The target was Protease synthase and sporulation negative regulatory protein PAI 1, from Clostridium.

Target sequence: MKVALKKCTLNDLFTLKELSIINYVDTYGQDNTPVNMAKYIDKSFSVEKLSREIINENSGVYFMYIDDMLGGYVKLNKYKAQKDIKNPRSMEIEKIYILKDYQGKDIVEEFIEQVIKVARNDSKEFIWLGICERNDREISFYERNGFKEIGKHSFKVGEKLETKFIMHKYIK

Starting nanobody, numbered sequentially along the chain: QLQLVESGGGLVQAGGSMRLSCAASGTYNFSSMGWHRQAPGKQRELVAKIILGYPLYDDSVKGRFTISRDNTKNTVYLQMNSLKVEDTAVYYCAAILVRNFERVYWGQGTQVTVSS

Computed backbone of the complex, before any changes:
Amino acid sequence: MKVALKKCTLNDLFTLKELSIINYVDTYGQDNTPVNMAKYIDKSFSVEKLSREIINENSGVYFMYIDDMLGGYVKLNKYKAQKDIKNPRSMEIEKIYILKDYQGKDIVEEFIEQVIKVARNDSKEFIWLGICERNDREISFYERNGFKEIGKHSFKVGEKLETKFIMHKYIK
Amino acid sequence: QLQLVESGGGLVQAGGSMRLSCAASGTYNFSSMGWHRQAPGKQRELVAKIILGYPLYDDSVKGRFTISRDNTKNTVYLQMNSLKVEDTAVYYCAAILVRNFERVYWGQGTQVTVSS
């Protein structure tokens, strides 16, 4: 099994759009009405918005290939594109999605290792991400992979207050 | 090999209805199945698709067309109501497999002609 990352370009726009919609439906389809799903998809995964994400010099969208088959993607941010931490030596994992058929412990660990290589090649000292506080399985997974909680961020989803842990790993 | 076979096209009066069917030649794990269309002199455009059971529609057909899927027959349907002359096109079934996400499989196309 070989995991590789390939940076997206504008030639990949429609593939990225399809994969982004699949991620959203897979993640939130059980919790949303069809109308609300359609509105979010039209707004969040428009050609214009995805194009801006692809060409942003402080971001990178990468396809993940597993044995030469497209199996997921990751969005990495640096400098001012980062959401909560703006340290110039850090890199944010903003989005990470693996198609359900490829979700296994070994694949996810190898994917993270490839992301770390990207960050090291860009001279970053740590990577970080936010994880919903209720996702104990995911938090435990990242802790086993050397991530540590360094803070919290609270935000509203509709009228509900949600909290995510900010977790980071030093990679030097 | 995966093959997609469309049926149900033809000639219909404006305001009428038509149902297209697309059957896959075997059992596959699809990430999406749907319909595109190509009018003369225009590029192929999305009409409707089902992604993981969730239907999506182009704005031009919302409220008039309904996409559905029968997983037991591995078939996707497009019910087209309130047809307009502008709906005249070749309609293509399209599918994407989870295991080969970058490849779109296309049917041969079926002509839909809406007369005034």

Nothing was measured in a laboratory: all structures and outcomes here were computational predictions.

## Variant 1: positions 98 and 99

The binder's CDR3 received V to W at position 98 and R to F at position 99. V98 had rested against target D101, while R99 had only grazed target M69, D101 and Y102. The pair greatly worsened predicted binding and was dropped. No reliable complex emerged, perhaps because two large aromatics crowded this edge of the site.

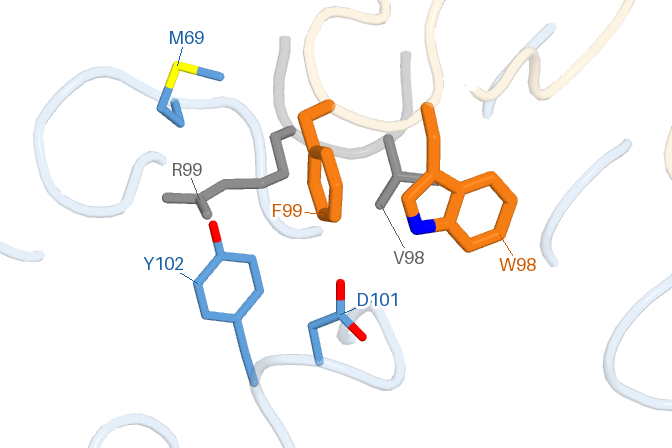
V to W at position 98 and R to F at position 99, with old side chains gray, new ones orange, and target M69, D101 and Y102 blue. These views use one predicted model apiece and draw its polar contacts as dashes; only those that persist from model to model count as bonds in the text.

## Variant 2: positions 29 and 101

N to V at position 29 accompanied F to Y at position 101. N29 had hydrogen-bonded to target D101, and F101 had lain against target T15, E18, L19, I22 and L70. The variant was rated sharply lower in predicted affinity and set aside. Its placement was uncertain. Either losing a hydrogen bond or burying a hydroxyl could have been responsible.

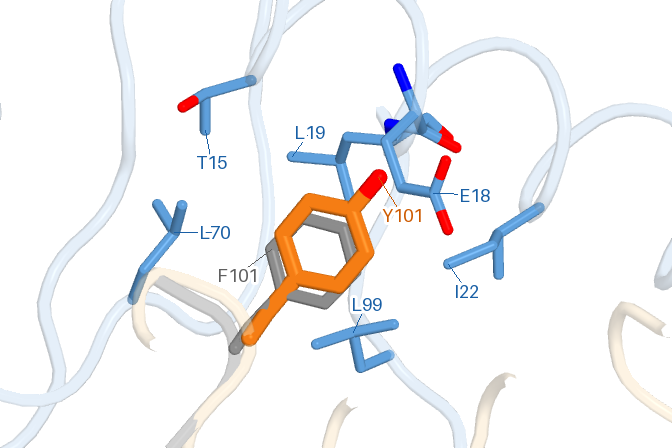
F to Y at position 101, overlaid on the parent's pose, with target T15, E18, L19, I22 and L70.

## Variant 3: positions 51 and 102

The replacements were I to V at position 51 and E to G at position 102. I51 had touched target I21 and I22. E102 had hydrogen-bonded to target Y65 and leaned on Y65 and L70. The computed verdict was destabilizing, so the parent stayed. The binder could not be placed reliably, and either shortened side chain might have removed support.

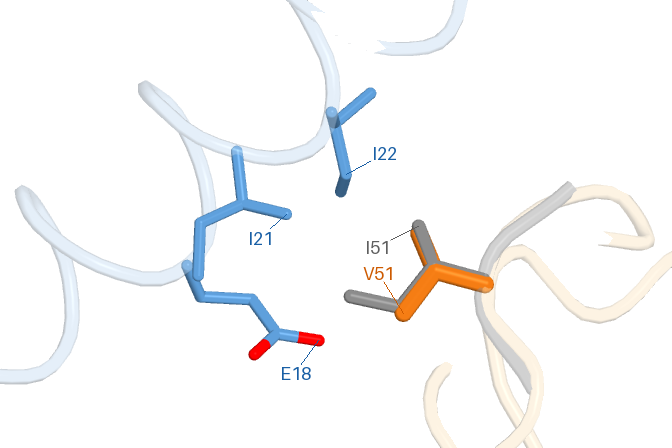
I to V at position 51, overlaid on the parent's pose, with target E18, I21 and I22.

## Variant 4: positions 54 and 99

Y to I at position 54 came with R to N at position 99. Y54, in CDR2, had contacted target V25, P34 and M37, whereas R99 was peripheral. Together they greatly improved predicted binding, and this variant became the parent.

I54 kept those three contacts and added target A38, which binder L56 now reached too. N99 only brushed target M69. A compact aliphatic residue plausibly suited this nonpolar helical patch better, though neither replacement was tested alone.

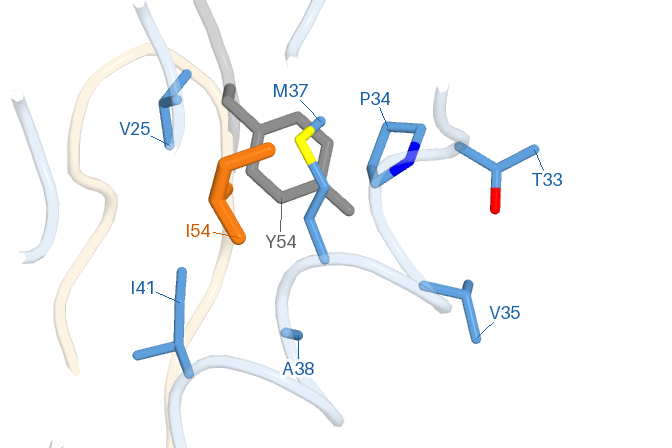
Y to I at position 54, with target V25, P34, M37 and A38.

## Variant 5: positions 49 and 56

This variant combined K to N at position 49 with L to W at position 56. K49 had formed a salt bridge with target E18, and L56 had sat against target A38 and I41. It was classed as strongly affinity-lowering in the prediction and discarded. No dependable pose resulted, and both the lost charge pair and tryptophan's bulk were plausible causes.

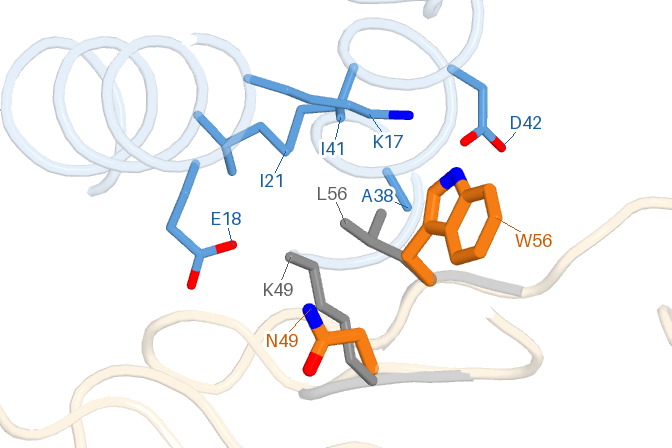
K to N at position 49 and L to W at position 56, overlaid on the parent's pose, with target E18, A38 and I41.

## Variant 6: positions 32 and 102

S to R at position 32 was paired with E to R at position 102. S32 had hydrogen-bonded to target E18, and E102 to target Y65. The modelled verdict was severely destabilizing, and the parent stood. The docking was unresolved, but long cationic side chains may have fitted one or both sites poorly.

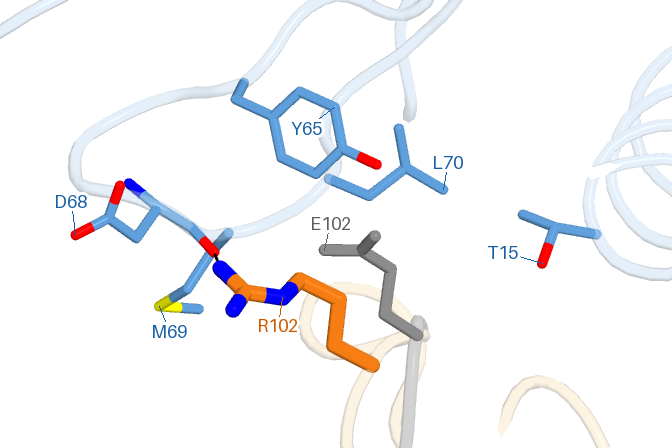
E to R at position 102, with target T15, Y65 and L70.

## Variant 7: positions 53 and 54

CDR2 received G to Y at position 53 and I to V at position 54. G53 had made no consistent contact, while I54 had met target V25, P34, M37 and A38. The combination improved predicted binding and was carried forward.

Y53 lay against target V25, P34 and M37, and V54 retained V25, M37 and A38. The two probably covered the hydrophobic patch more fully than isoleucine alone.

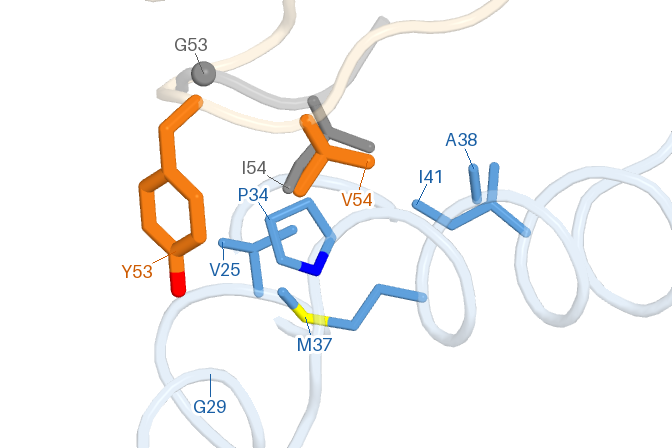
G to Y at position 53 and I to V at position 54, with target V25, P34, M37 and A38.

## Variant 8: position 56

L to Y at position 56 altered the residue resting on target A38 and I41. Predicted affinity was rated far lower, so leucine stayed. No credible pose remained, suggesting too little room for an aromatic ring against this helix, consistent with the tryptophan in variant 5.

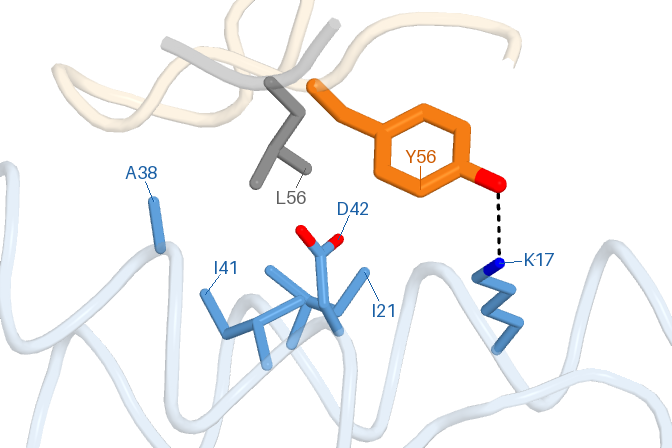
L to Y at position 56, with target A38, I41 and D42.

## Variant 9: position 101

The sole replacement was F to L at position 101. In the parent, F101 had contacted target E18, L19, I22 and L99. The computed verdict was stabilizing, making this the new parent. L101 kept target I22 and L99, gave up E18 and L19, and gained L70. A smaller, flexible hydrophobe apparently settled better among these aliphatic residues.

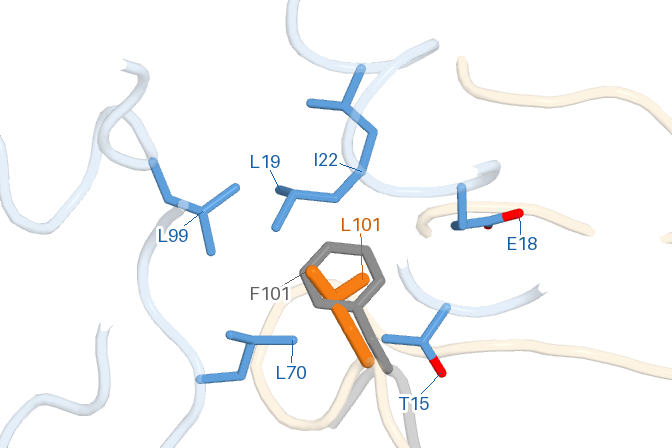
F to L at position 101, with target E18, L19, I22, L70 and L99.

## Variant 10: position 56

L to S at position 56 again changed the partner of target A38 and I41. It weakened predicted binding and was not kept. S56 lost both contacts and merely skimmed target D42. With variant 8, this suggested a need for a medium-sized nonpolar side chain.

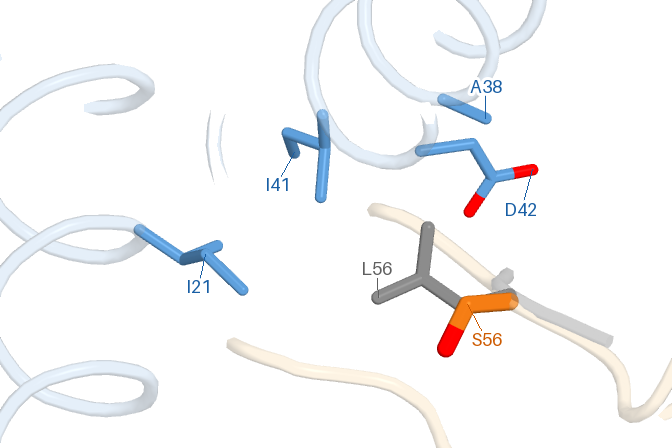
L to S at position 56, with target A38, I41 and D42.

## Variant 11: positions 53 and 102

Y to G at position 53 joined E to G at position 102. Y53 had covered target V25, P34 and M37. E102 had engaged target Y65 and L70, close to the like charge of target D12. The variant was marked as greatly lowering predicted affinity and dropped.

G53 only grazed target P34, and G102 target T15. Stripping both side chains presumably cost more than any relief of repulsion returned.

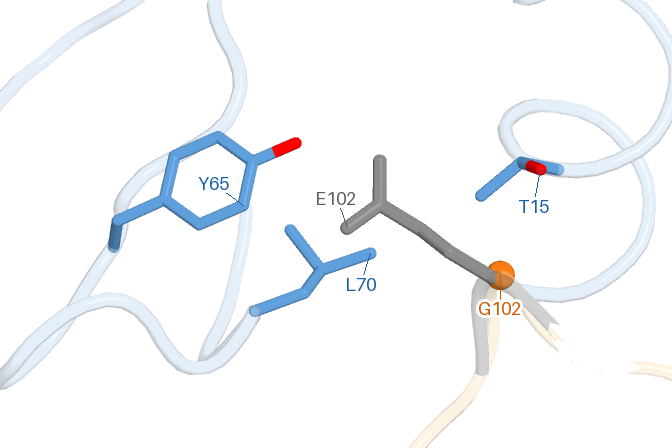
E to G at position 102, with target T15, Y65 and L70.

## Variant 12: positions 101 and 102

CDR3 received L to I at position 101 and E to D at position 102. L101 had touched target I22, L70 and L99, and E102 target Y65 and L70. The predicted verdict was destabilizing, and the parent remained.

I101 met target E18 and L70, while D102 rested on target T15 without the Y65 hydrogen bond. Altered branching, shorter reach or both may have mattered despite the conserved chemistry.

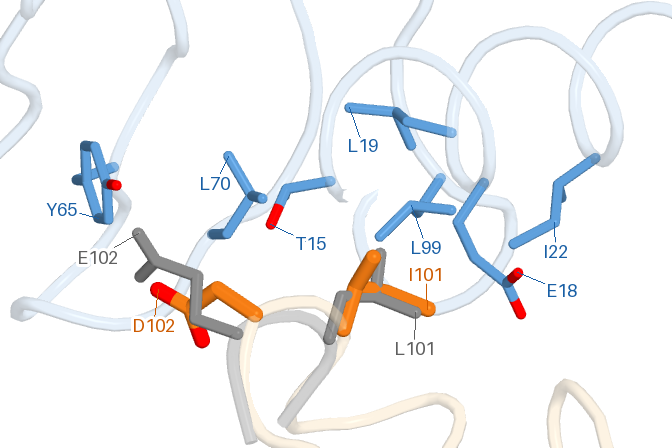
L to I at position 101 and E to D at position 102, with target T15, E18, Y65 and L70.

## Variant 13: positions 96 and 102

I to R at position 96 came with E to I at position 102. I96 had leaned on target E18, and E102 had hydrogen-bonded to target Y65. The pair worsened modelled binding and was left behind.

R96 kept the E18 contact and hydrogen-bonded to target T15, while I102 held only target L70. The new bond may not have offset losing Y65, or arginine itself may have been too bulky.

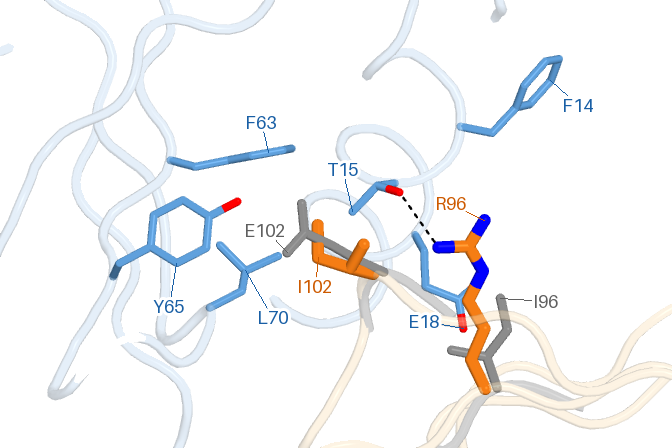
I to R at position 96 and E to I at position 102, with target T15, E18, Y65 and L70.

## Variant 14: positions 31 and 52

The replacements were S to N at position 31 and L to A at position 52. S31 had hydrogen-bonded to target E18, and L52 had covered target I22 and V25. Expected affinity was rated much lower, and neither was kept.

N31 preserved the bond and touched target I22, and binder Y53 gained a hydrogen bond to the target's G29 backbone. A52, however, scarcely reached target V25. Lost leucine packing was the likelier cause, though it was not isolated.

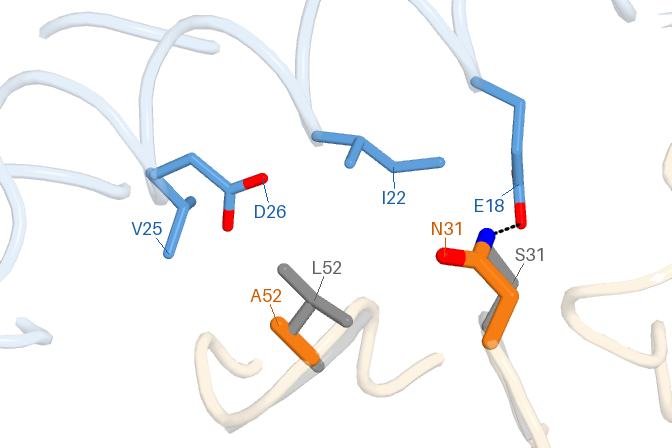
S to N at position 31 and L to A at position 52, with target E18, I22 and V25.

## Variant 15: position 54

V to G at position 54 replaced the side chain lying against target V25, M37 and A38. The computed verdict was strongly destabilizing, so valine stayed. No trustworthy complex was obtained. Glycine probably left the patch uncovered and may also have loosened CDR2.

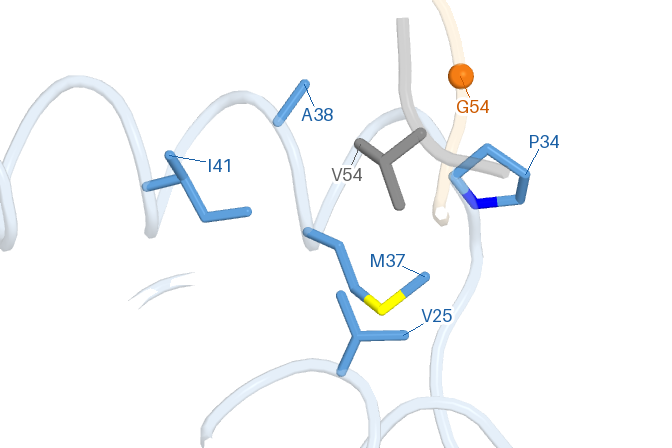
V to G at position 54, with target V25, M37 and A38.

## Variant 16: position 51

I to V at position 51 was now made alone. I51 had contacted target E18 and I21. The replacement left predicted binding about the same, and the parent was retained. V51 still touched target I21, so the extra methyl seemed dispensable. This pointed to position 102 as the likelier problem in variant 3, although the parents differed.

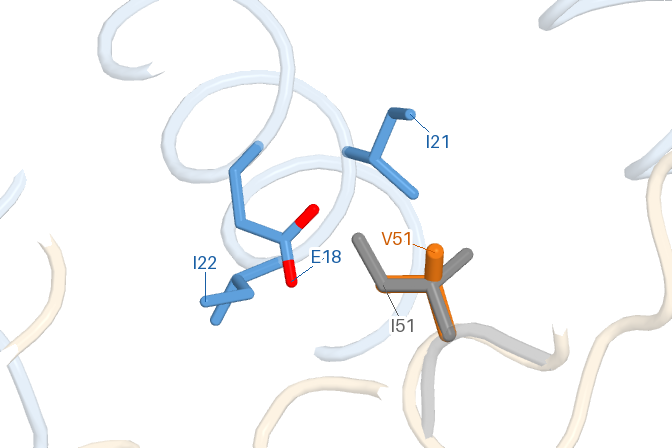
I to V at position 51, with target E18, I21 and I22.

## Variant 17: position 32

S to R at position 32, also alone, changed a hydrogen-bond partner of target E18. The prediction classed it as strongly affinity-lowering, and serine stayed.

R32 formed a salt bridge with target E18 and touched target F14, but binder S31 and I51 both lost contact with E18. Binder E102 also no longer lay near target D12. Arginine seemingly gained its charge pair by disturbing the surrounding network.

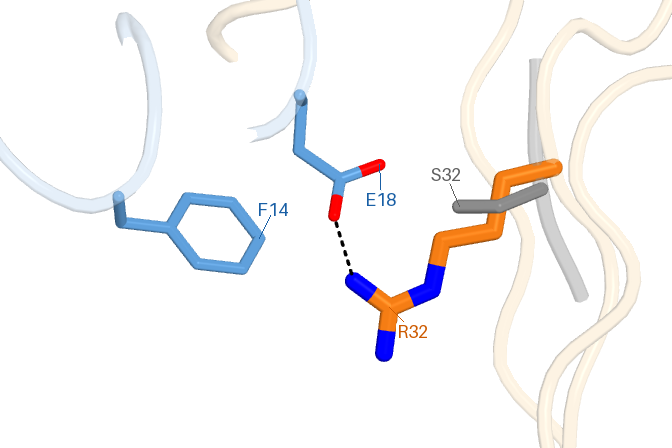
S to R at position 32, with target F14 and E18.

## Variant 18: position 96

I to Y at position 96 changed another residue resting on target E18. The modelled verdict was heavily destabilizing, and isoleucine was kept. Y96 still touched E18, but binder I51, N100 and L101 lost contact with target E18, M69 and L70, respectively. The larger ring may have levered CDR3 away.

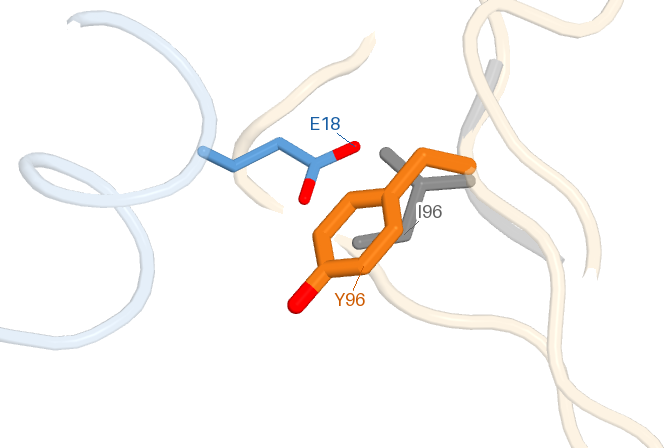
I to Y at position 96, with target E18.

## The resulting design and the target's preferences

Variant 9 was the best overall, with far better predicted binding than the start. It carried G to Y at position 53, Y to V at position 54, R to N at position 99 and F to L at position 101.

Final sequence: QLQLVESGGGLVQAGGSMRLSCAASGTYNFSSMGWHRQAPGKQRELVAKIILYVPLYDDSVKGRFTISRDNTKNTVYLQMNSLKVEDTAVYYCAAILVNNLERVYWGQGTQVTVSS

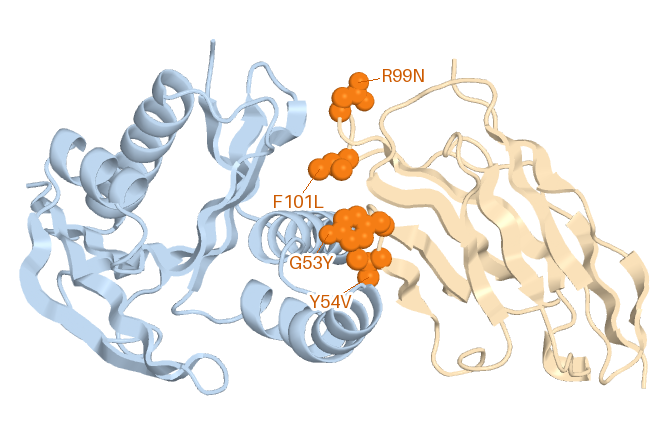
The final complex, with the target pale blue, the binder pale orange, and side chains that differ from the start as orange spheres.

The predictions favored hydrophobic coverage of the target's helices by CDR2: L52 against target I22 and V25, Y53 and a compact branched residue at 54 over target V25, P34, M37 and A38, and L56 against target A38 and I41. Position 51 accepted isoleucine or valine. In CDR3, they favored leucine at 101, among target I22, L70 and L99, and retaining glutamate at 102 to reach target Y65, although that position was never changed alone.

In the confidently modelled final interface, target E18 was the polar center, held by binder S31, S32 and K49 and flanked by binder I51 and I96. Binder K62 paired with target D42 and binder N100 touched target M69, but neither was varied.

The predictions argued against bulk at binder positions 32 and 96, aromatic or small polar residues at 56, glycine at 54 and, less certainly, shortening 52, 53 or 102. They favored preserving the fit around target E18 over adding a salt bridge at its expense.